A nanobody against an ArsC family reductase, mutation by mutation

The target was an ArsC family reductase from Betaproteobacteria, with this sequence: MPSVTLYSIPNCDTMKKARAWLAEHPLDVVFHDYKKQGVSPELIQGWLALGATLDTLLNRKGTTWRKLDDASRAQAEQPDGAVALMVAQPSLIKRPVLVCDGQVLVGFSDASYQAFFAGRL

The starting nanobody, numbered sequentially rather than by an antibody scheme, was: QVQLQESGGGLVQPGGSLRLSCAASGFTVDDYSMSWVRQAPGEGREWVSSIASGGSYTYYADSVKGRFTIARDNVKNTLYLLMDSLKSDDTAVYYCARADSETQKRSWGQGTQVTVSS

A model of the two together, with the target as the first chain:
Amino acid sequence: MPSVTLYSIPNCDTMKKARAWLAEHPLDVVFHDYKKQGVSPELIQGWLALGATLDTLLNRKGTTWRKLDDASRAQAEQPDGAVALMVAQPSLIKRPVLVCDGQVLVGFSDASYQAFFAGRL
Amino acid sequence: QVQLQESGGGLVQPGGSLRLSCAASGFTVDDYSMSWVRQAPGEGREWVSSIASGGSYTYYADSVKGRFTIARDNVKNTLYLLMDSLKSDDTAVYYCARADSETQKRSWGQGTQVTVSS
């Protein structure tokens, strides 16, 4: 049974949808609550090594981004700056982040999960 | 009350060095992500460097990597920016900033002027 790690805060709508989708399939799901456990730069670099990009990880459409000052938004345009910003404010990370079989998927949609898991079940 | 007071700026020749200090009160610097941000005349604020809470990780803008070092002294509750190999492009007011992940607001100091001129 493939092992899946799902990184998010608990009880957000996208997290609930992702968990419901995964529960309908023969998958062993481990949840990482990054609000309680924190976000380290090693975690972010791990996602990048598996194929995520800083642009896909950074939630530019949420309330946290909208409330940032101009200097902080410009900071996010540099690699070290984006990592520093996400470590300081984990709510800037798109939810959820899924890791399975050395690959990463950011965010949830039924279509993206169907495509990601095609041939793995 | 959160307060941040920068000092140590001044006039320096290209290639010179300065150490900026940011004395903090009302909170413990080790508990927060702390940053240096600068603003040149007529421009927006530019992020320079950050140090994560707990102090294990430091981050630098590409323009300052290898020349600047962020550090803190937990006994004095003070953040530092050690600047080497200064260039005219480094001329700016330098601000110390504290991030707060719960409010998403930064607290800012009043800034200290650094002028690099031959």

All structures and binding outcomes described here were predicted by computation, and none was measured in an experiment.

Step 1 made the mutation A99Y in the binder's CDR3, and the variant outperformed the starting design in silico. Ala99 had only grazed the target's Ala88. The much larger tyrosine lay against the target's Ala88 and Gln89 and formed a hydrogen bond with Gln89. Elsewhere, the binder's Ser101 gained a backbone hydrogen bond to the same glutamine, and its Trp108 met the target's Ala71. A ring with a polar tip probably suited this mix of nonpolar and polar surface. The variant became the reference, the best design so far, on which further mutations were made.

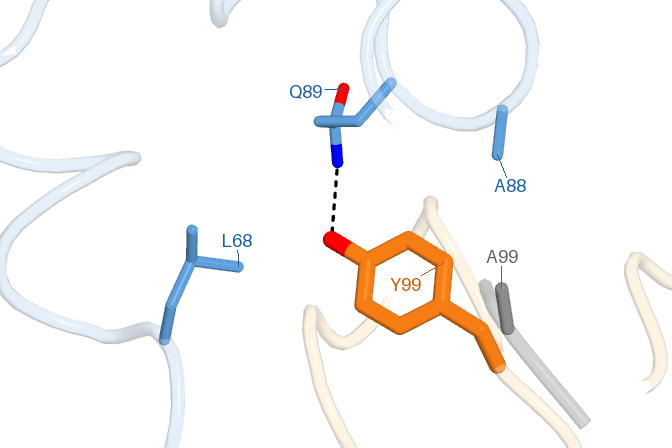
A99Y near the target's Leu68, Ala88 and Gln89, with the old side chain in gray, the new one in orange and target residues in blue. The close-ups each come from a single predicted structure, whose polar contacts are dashed; the discussion ignores those that don't recur across predictions.

Step 2 combined S50T and Y59H in CDR2 with Q104L in CDR3. Predicted affinity was about the same as the reference's. Thr50 rested against the target's Ala84, His59 added contact with the target's Pro41 and a hydrogen bond to its Asp80, and Leu104 settled among the target's Thr64, Lys67, Leu68 and Gln89. However, hydrogen bonds from the binder's Tyr57 and Asp62 to the target's Glu42 and Gln78, respectively, disappeared. Gains and losses may have cancelled, and the reference was kept.

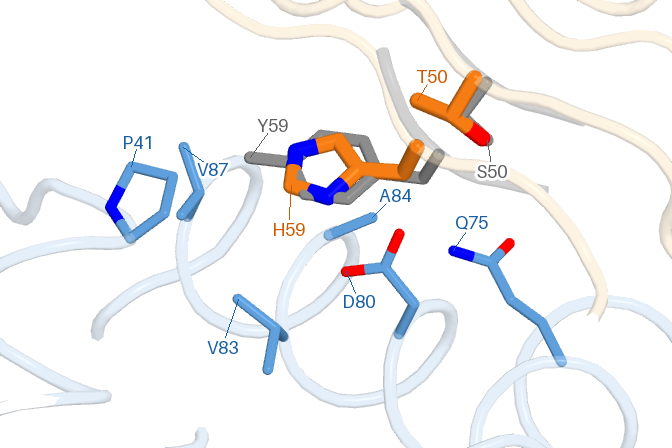
Y59H and S50T, with target residues including Pro41, Asp80 and Ala84.

Step 3 introduced S50D, Y99V and R106H, and the variant underperformed by a wide margin in silico. It could not be placed reliably on the target, so its contacts were unknown. The mutations removed Tyr99 and Arg106, which had made hydrogen bonds to the target's Gln89 and Ser72, and put a negative charge at a position that had faced the target's Ala84. Any of these could have contributed.

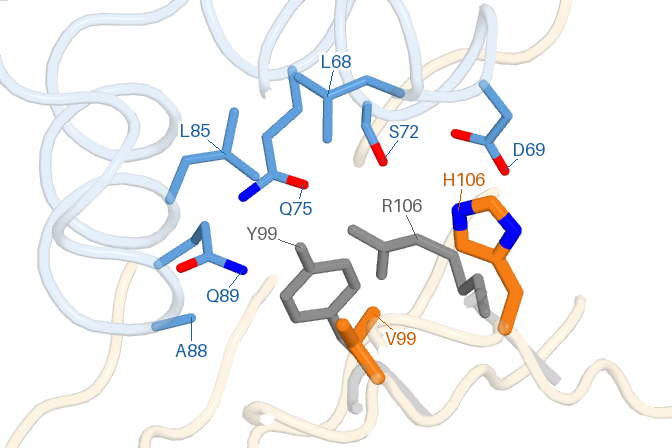
R106H and Y99V laid onto the earlier design's pose, near the target's Ser72, Ala88 and Gln89.

Step 4 brought together A52S and Y59F in CDR2 and S101A in CDR3, and predicted affinity was higher. Phe59 kept the tyrosine's contacts with the target's Asp80, Val83 and Ala84 and also reached its Pro41 and Val87, a mostly hydrophobic patch that plausibly preferred a ring without a hydroxyl. Ser52 brushed the target's Val87, while Ala101 retained the hydrogen bond to the target's Gln89, which used the backbone. The binder's Tyr57 traded the target's Glu42 for Ser40, and the binder's Trp108 lost contact with the target's Ala71. This step alone could not divide the credit, and all three mutations passed into the new reference.

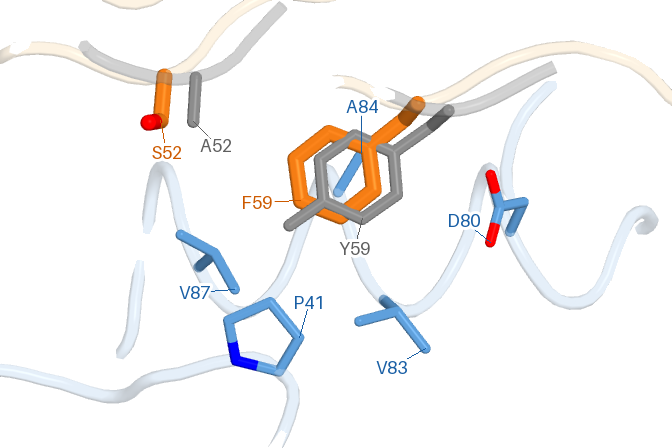
Y59F and A52S beside the target's Pro41, Asp80, Val83, Ala84 and Val87.

Step 5 tried S33Y in CDR1 with Y57R and F59N in CDR2. Together they were expected to hurt binding greatly, and no dependable complex emerged. In the reference, the rings of Tyr57 and Phe59 had covered the target's Pro41 and its surroundings. Replacing both with charged or polar side chains may have undone that packing, though the added bulk at binder position 33 was another possible cause.

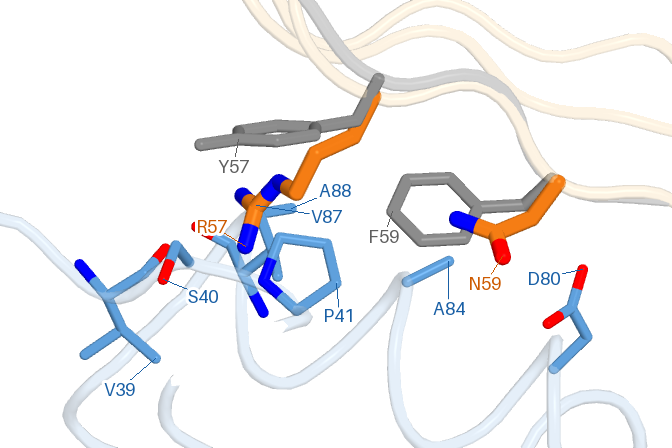
F59N and Y57R superimposed on the earlier design's pose, near the target's Ser40, Pro41, Asp80 and Ala84.

Step 6 tested S50N alone, and predicted affinity was lower. Ser50 had made only light contact with the target's Gln75 and Ala84, whereas asparagine sat more firmly against Ala84. The binder's Arg106 also gained a hydrogen bond to the target's Gln75, and its Trp108 returned to the target's Ala71. These added contacts did not explain the decline. One possibility was that a larger polar group was costly to accommodate there.

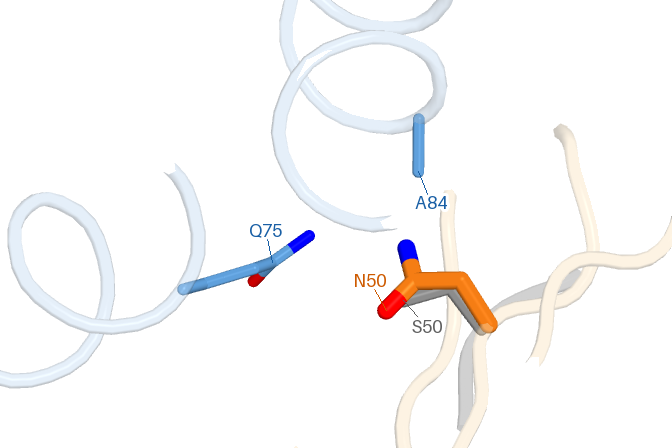
S50N next to the target's Gln75 and Ala84.

Step 7 made R106K in CDR3, which outperformed the reference in silico. Arg106 had formed a hydrogen bond with the target's Ser72. Lysine preserved that bond and added a salt bridge to Asp69, in a target loop. Since both side chains were positively charged, the advantage probably came from geometry, with lysine's compact amino group fitting between these partners better than arginine's broad guanidinium group. R106K was carried forward into the reference.

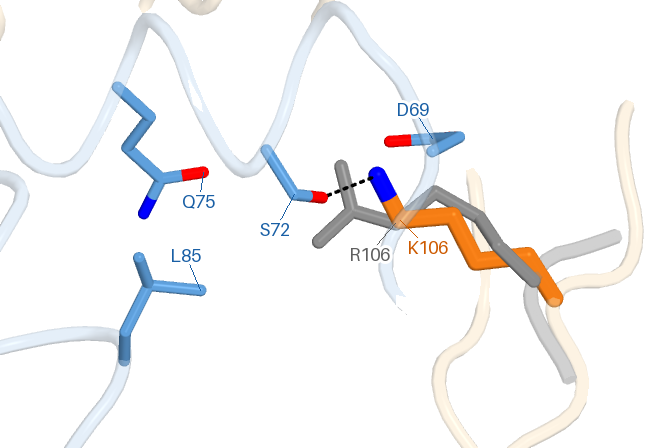
R106K among the target's Asp69, Ser72, Gln75 and Leu85.

In step 8, the CDR3 mutation Q104P lowered predicted affinity. Proline kept the glutamine's contact with the target's Lys67 and added its Thr64, and the binder's Tyr57 regained the target's Glu42. However, the binder's Tyr99 and Ala101 lost their hydrogen bonds to the target's Gln89, and the binder's Lys65 lost its salt bridge to the target's Asp80. By restricting the backbone, proline may have reshaped the loop at a cost greater than the local gain.

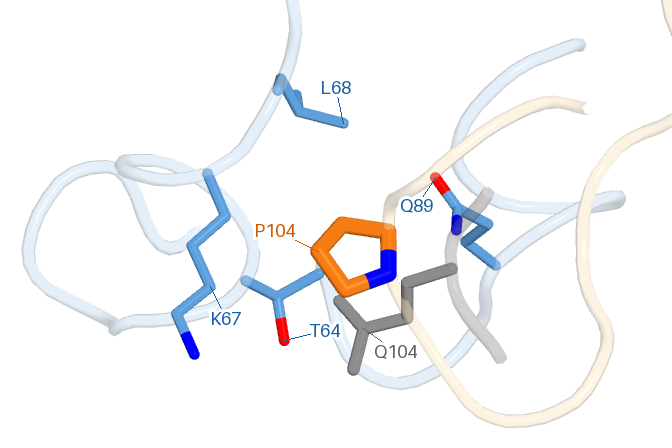
Q104P with the target's Thr64, Lys67, Leu68 and Gln89.

Step 9 changed CDR2 with S50R, Y57M and F59N, and predicted affinity fell sharply. The prediction gave no trustworthy binding arrangement. As in step 5, the aromatic residues that had faced the target's Pro41 were gone, and this time a long, charged arginine also replaced the small Ser50. Lost packing and crowding were both plausible, but could not be told apart.

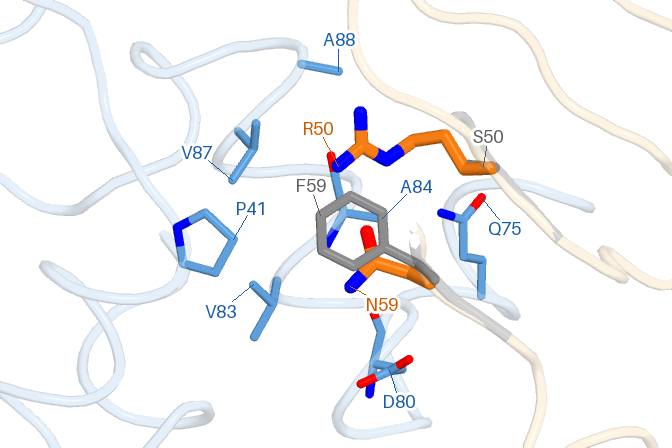
F59N and S50R laid onto the earlier design's pose, near the target's Pro41, Gln75, Asp80 and Ala84.

Step 10 restored the starting residue with F59Y, and the variant strongly underperformed in silico. Tyrosine still touched the target's Asp80, Val83 and Ala84 but no longer reached its Pro41 or Val87. The binder's Tyr57 switched from the target's Ser40 back to Glu42, and the binder's Ala101 lost its backbone bond to the target's Gln89. This reversal isolated one mutation from step 4 and showed that Phe59 mattered in the current reference, probably because a hydroxyl kept the ring from seating fully on the hydrophobic patch.

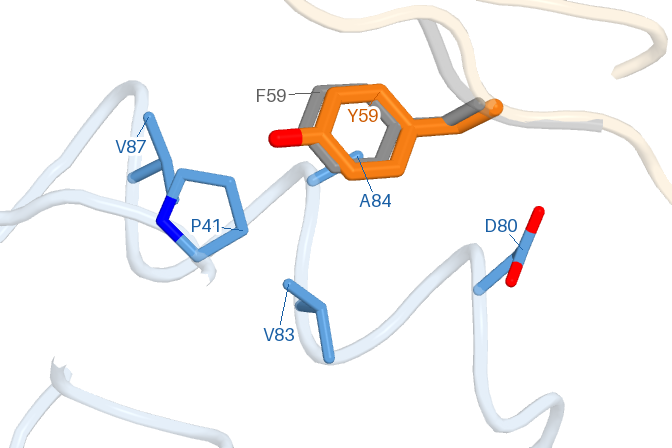
F59Y beside the target's Pro41, Asp80, Val83, Ala84 and Val87.

Step 11 made the opposite exchange in CDR3, Y99F, and predicted affinity was much lower. Phenylalanine stayed against the target's Gln89 but no longer formed a hydrogen bond with it, and contact with the target's Ala88 was lost. The backbone bond from the binder's Ala101 to that glutamine went as well. The hydroxyl that seemed a burden at binder position 59 thus appeared valuable at 99, where it had a polar partner.

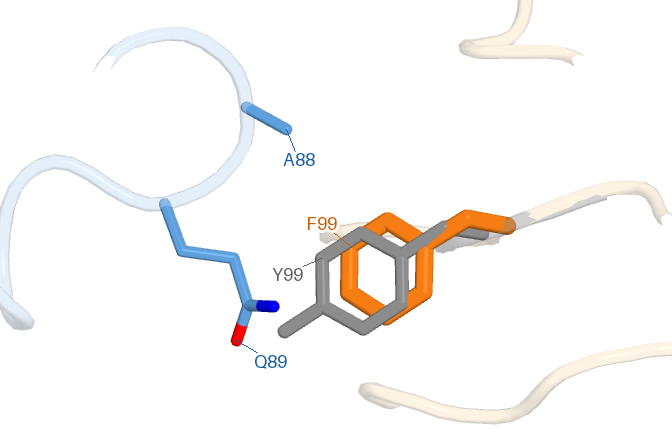
Y99F next to the target's Ala88 and Gln89.

Step 12 combined Y99I, A101S and Q104L, a set of CDR3 mutations expected to hurt binding severely. Ile99 made no consistent contact with the target, whereas Ser101 kept the backbone bond to the target's Gln89. Leu104 gave up the target's Lys67 for its Thr64, Leu68 and Gln89. Given step 11, losing Tyr99 was the likeliest cause, although the mutations were not tested separately.

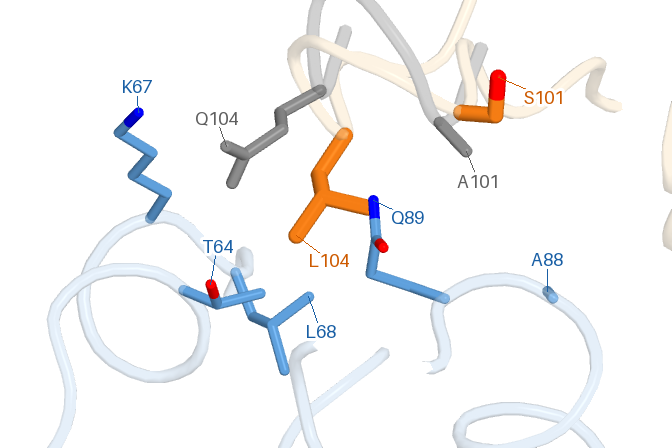
Q104L and A101S, with target residues including Thr64, Lys67, Leu68 and Gln89.

Step 13 placed a mutation in each CDR, with S33L, F59L and Q104K. The variant fell far below the reference in silico and had no reliable position on the target. Leucine kept binder position 59 hydrophobic but lacked the flat ring that had spanned the target's Pro41 and Val87. Leu33 added bulk, and Lys104 put a positive charge where glutamine had touched the target's Lys67. Each was a possible liability.

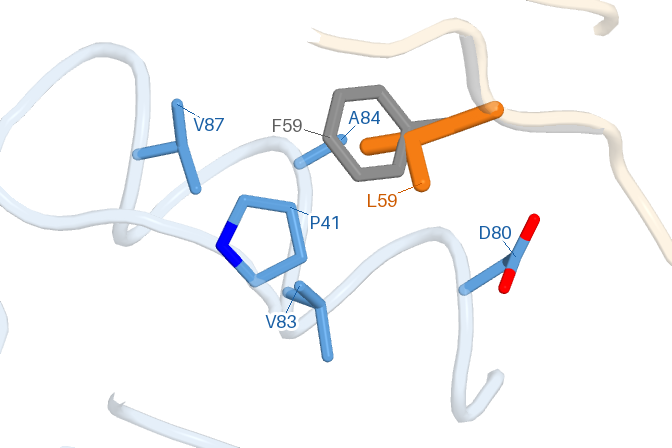
F59L superimposed on the earlier design's pose, near the target's Pro41, Val83, Ala84 and Val87.

Step 14 tested S33R by itself, and predicted affinity dropped steeply. Ser33 had only skimmed the target's Ala88, yet with arginine there the complex could not be modelled with confidence. This CDR1 position may have had room only for a small side chain, a reading also consistent with the variants carrying tyrosine and leucine there.

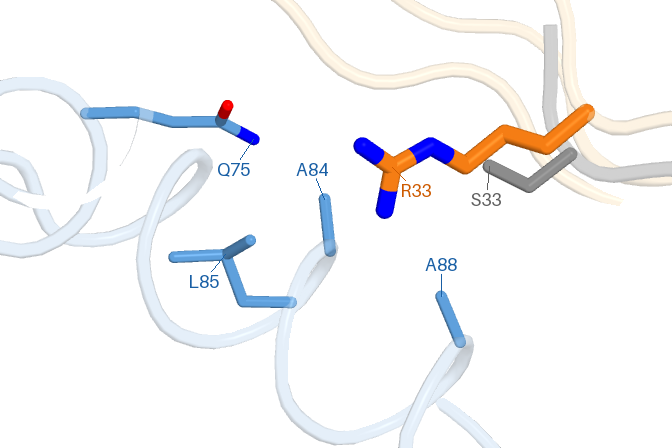
S33R with the target's Gln75, Ala84, Leu85 and Ala88.

Step 15 introduced Y99R, which underperformed heavily in silico. Arginine formed a hydrogen bond with the target's Ser72 but gave up the tyrosine's contacts with the target's Ala88 and Gln89. A polar link elsewhere apparently could not replace a ring that supplied both packing and a hydrogen bond at that spot.

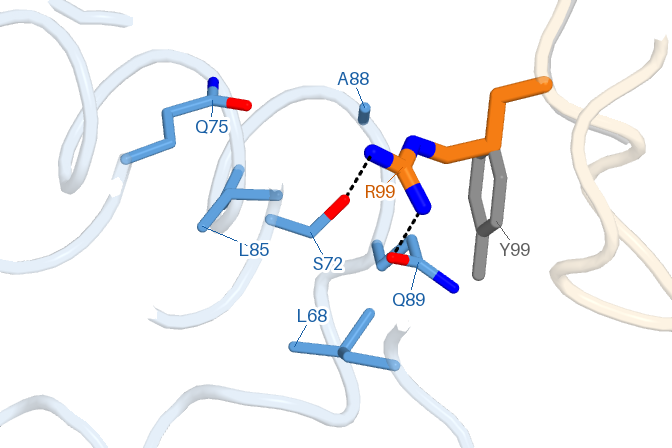
Y99R among target residues including Ser72, Ala88 and Gln89.

Step 16 tried S50T on its own, and predicted affinity was lower than the reference's. With its extra methyl group, threonine pressed closer to the target's Ala84 than serine had, while the binder's Ala101 lost its backbone bond to the target's Gln89. As with asparagine, closer contact accompanied a poorer result, suggesting that even modest bulk here disturbed the overall fit.

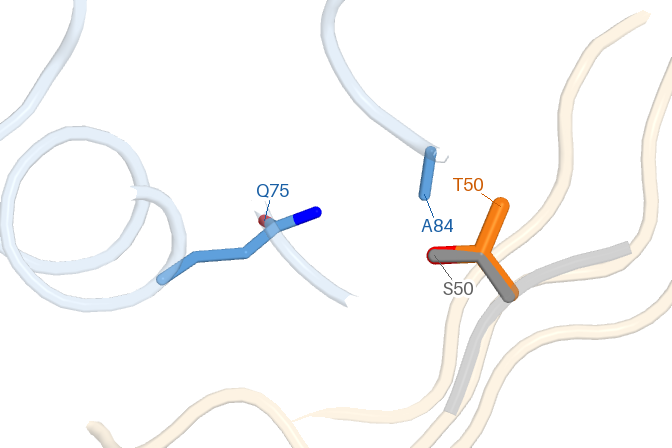
S50T next to the target's Gln75 and Ala84.

In step 17, F59I was expected to hurt binding greatly. The nanobody was modelled in a different pose, with Ile59 against the target's Gly46, Ala49 and Leu50 instead of the patch that phenylalanine had covered. Hydrophobicity alone seemed insufficient, perhaps because a branched side chain could not reproduce the ring's broad face.

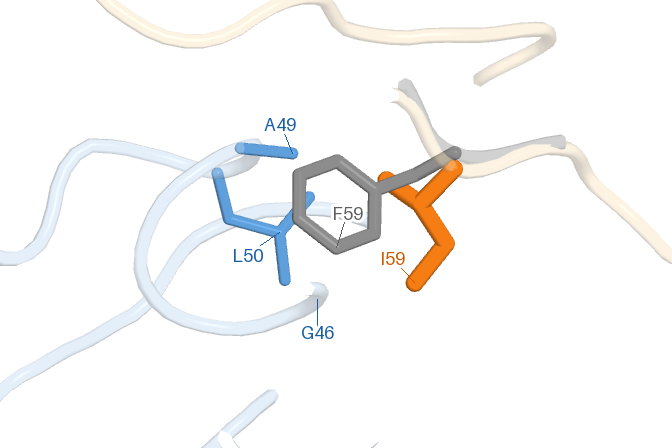
F59I with the old binder laid onto the new pose, near the target's Gly46, Ala49 and Leu50.

Step 18 combined S50Y, S52L and Y57F in CDR2, and predicted affinity was far lower, with no convincing placement of the binder. Serines that had lightly touched the target's Gln75, Ala84 and Val87 became bulky residues, and the binder's Tyr57 lost its hydroxyl. Crowding was a reasonable guess, but the effect of Y57F itself remained unknown.

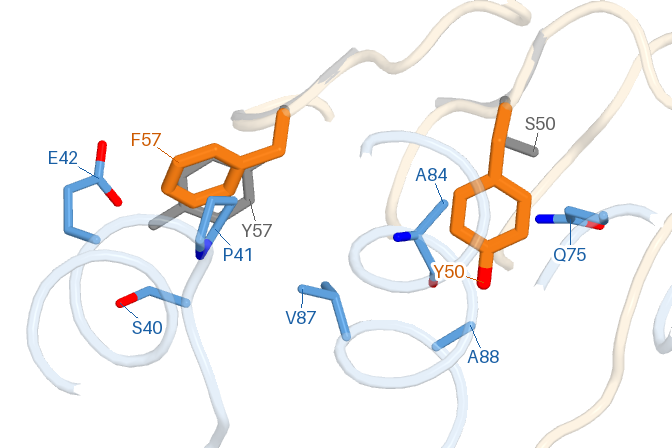
Y57F and S50Y laid onto the earlier design's pose, near the target's Ser40, Pro41, Gln75 and Ala84.

Step 19 made Y57I alone, and the variant greatly underperformed in silico. Tyr57 had lain against the target's Ser40 and Pro41, where a loop met a helix. With isoleucine, the modelled complex was too uncertain to read contacts from. The shorter, branched side chain probably could not cover that surface as tyrosine had.

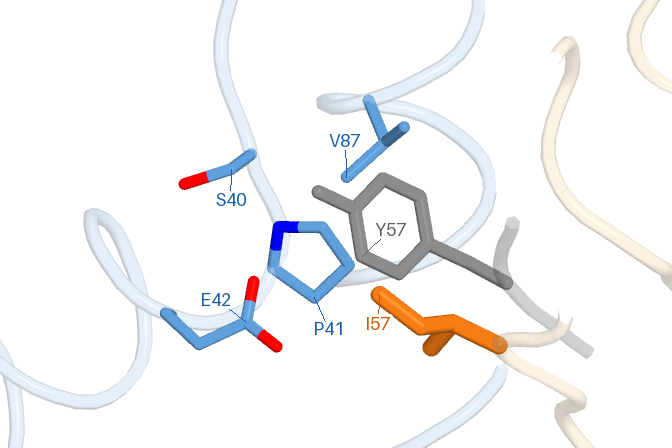
Y57I with the target's Ser40, Pro41, Glu42 and Val87.

The best design overall was the reference set in step 7, carrying A52S, Y59F, A99Y, S101A and R106K. It far outperformed the start in silico, and its interface was predicted with confidence. Its sequence was: QVQLQESGGGLVQPGGSLRLSCAASGFTVDDYSMSWVRQAPGEGREWVSSISSGGSYTFYADSVKGRFTIARDNVKNTLYLLMDSLKSDDTAVYYCARYDAETQKKSWGQGTQVTVSS

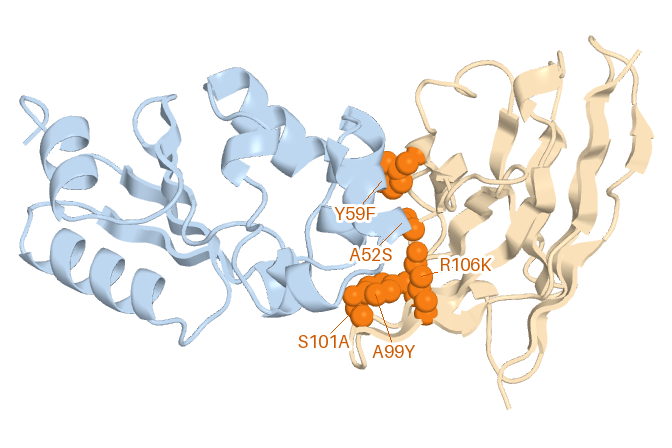
The whole final complex, with the target in pale blue, the binder in pale orange and side chains that differ from the start as orange spheres.

For this target, the predictions favored aromatic binder residues matched to their surroundings. Phenylalanine at 59 suited the largely hydrophobic patch of the target's Pro41, Val83, Ala84 and Val87. Tyrosine at 99 covered the target's Ala88 and bonded to its Gln89, and tyrosine at 57 lay on the target's Ser40 and Pro41. At binder position 106, lysine was preferred to arginine and engaged the target's Asp69 and Ser72. The binder's Ala101 backbone and Gln104 added contacts with the target's Gln89 and Lys67. Its framework residues Trp47, Tyr60, Asp62 and Lys65 met the target's stretch from Gln75 to Gly81, though none was varied to test its importance.

The predictions disfavored enlarging the binder's serines at 33 and 50, replacing its rings at 57, 59 or 99 with nonaromatic side chains, adding a hydroxyl to Phe59 or removing it from Tyr99, and putting proline at 104. Extra contact was often no benefit in itself, and the favored side chains were those that fitted locally while preserving the bonds to the target's Asp80 and Gln89.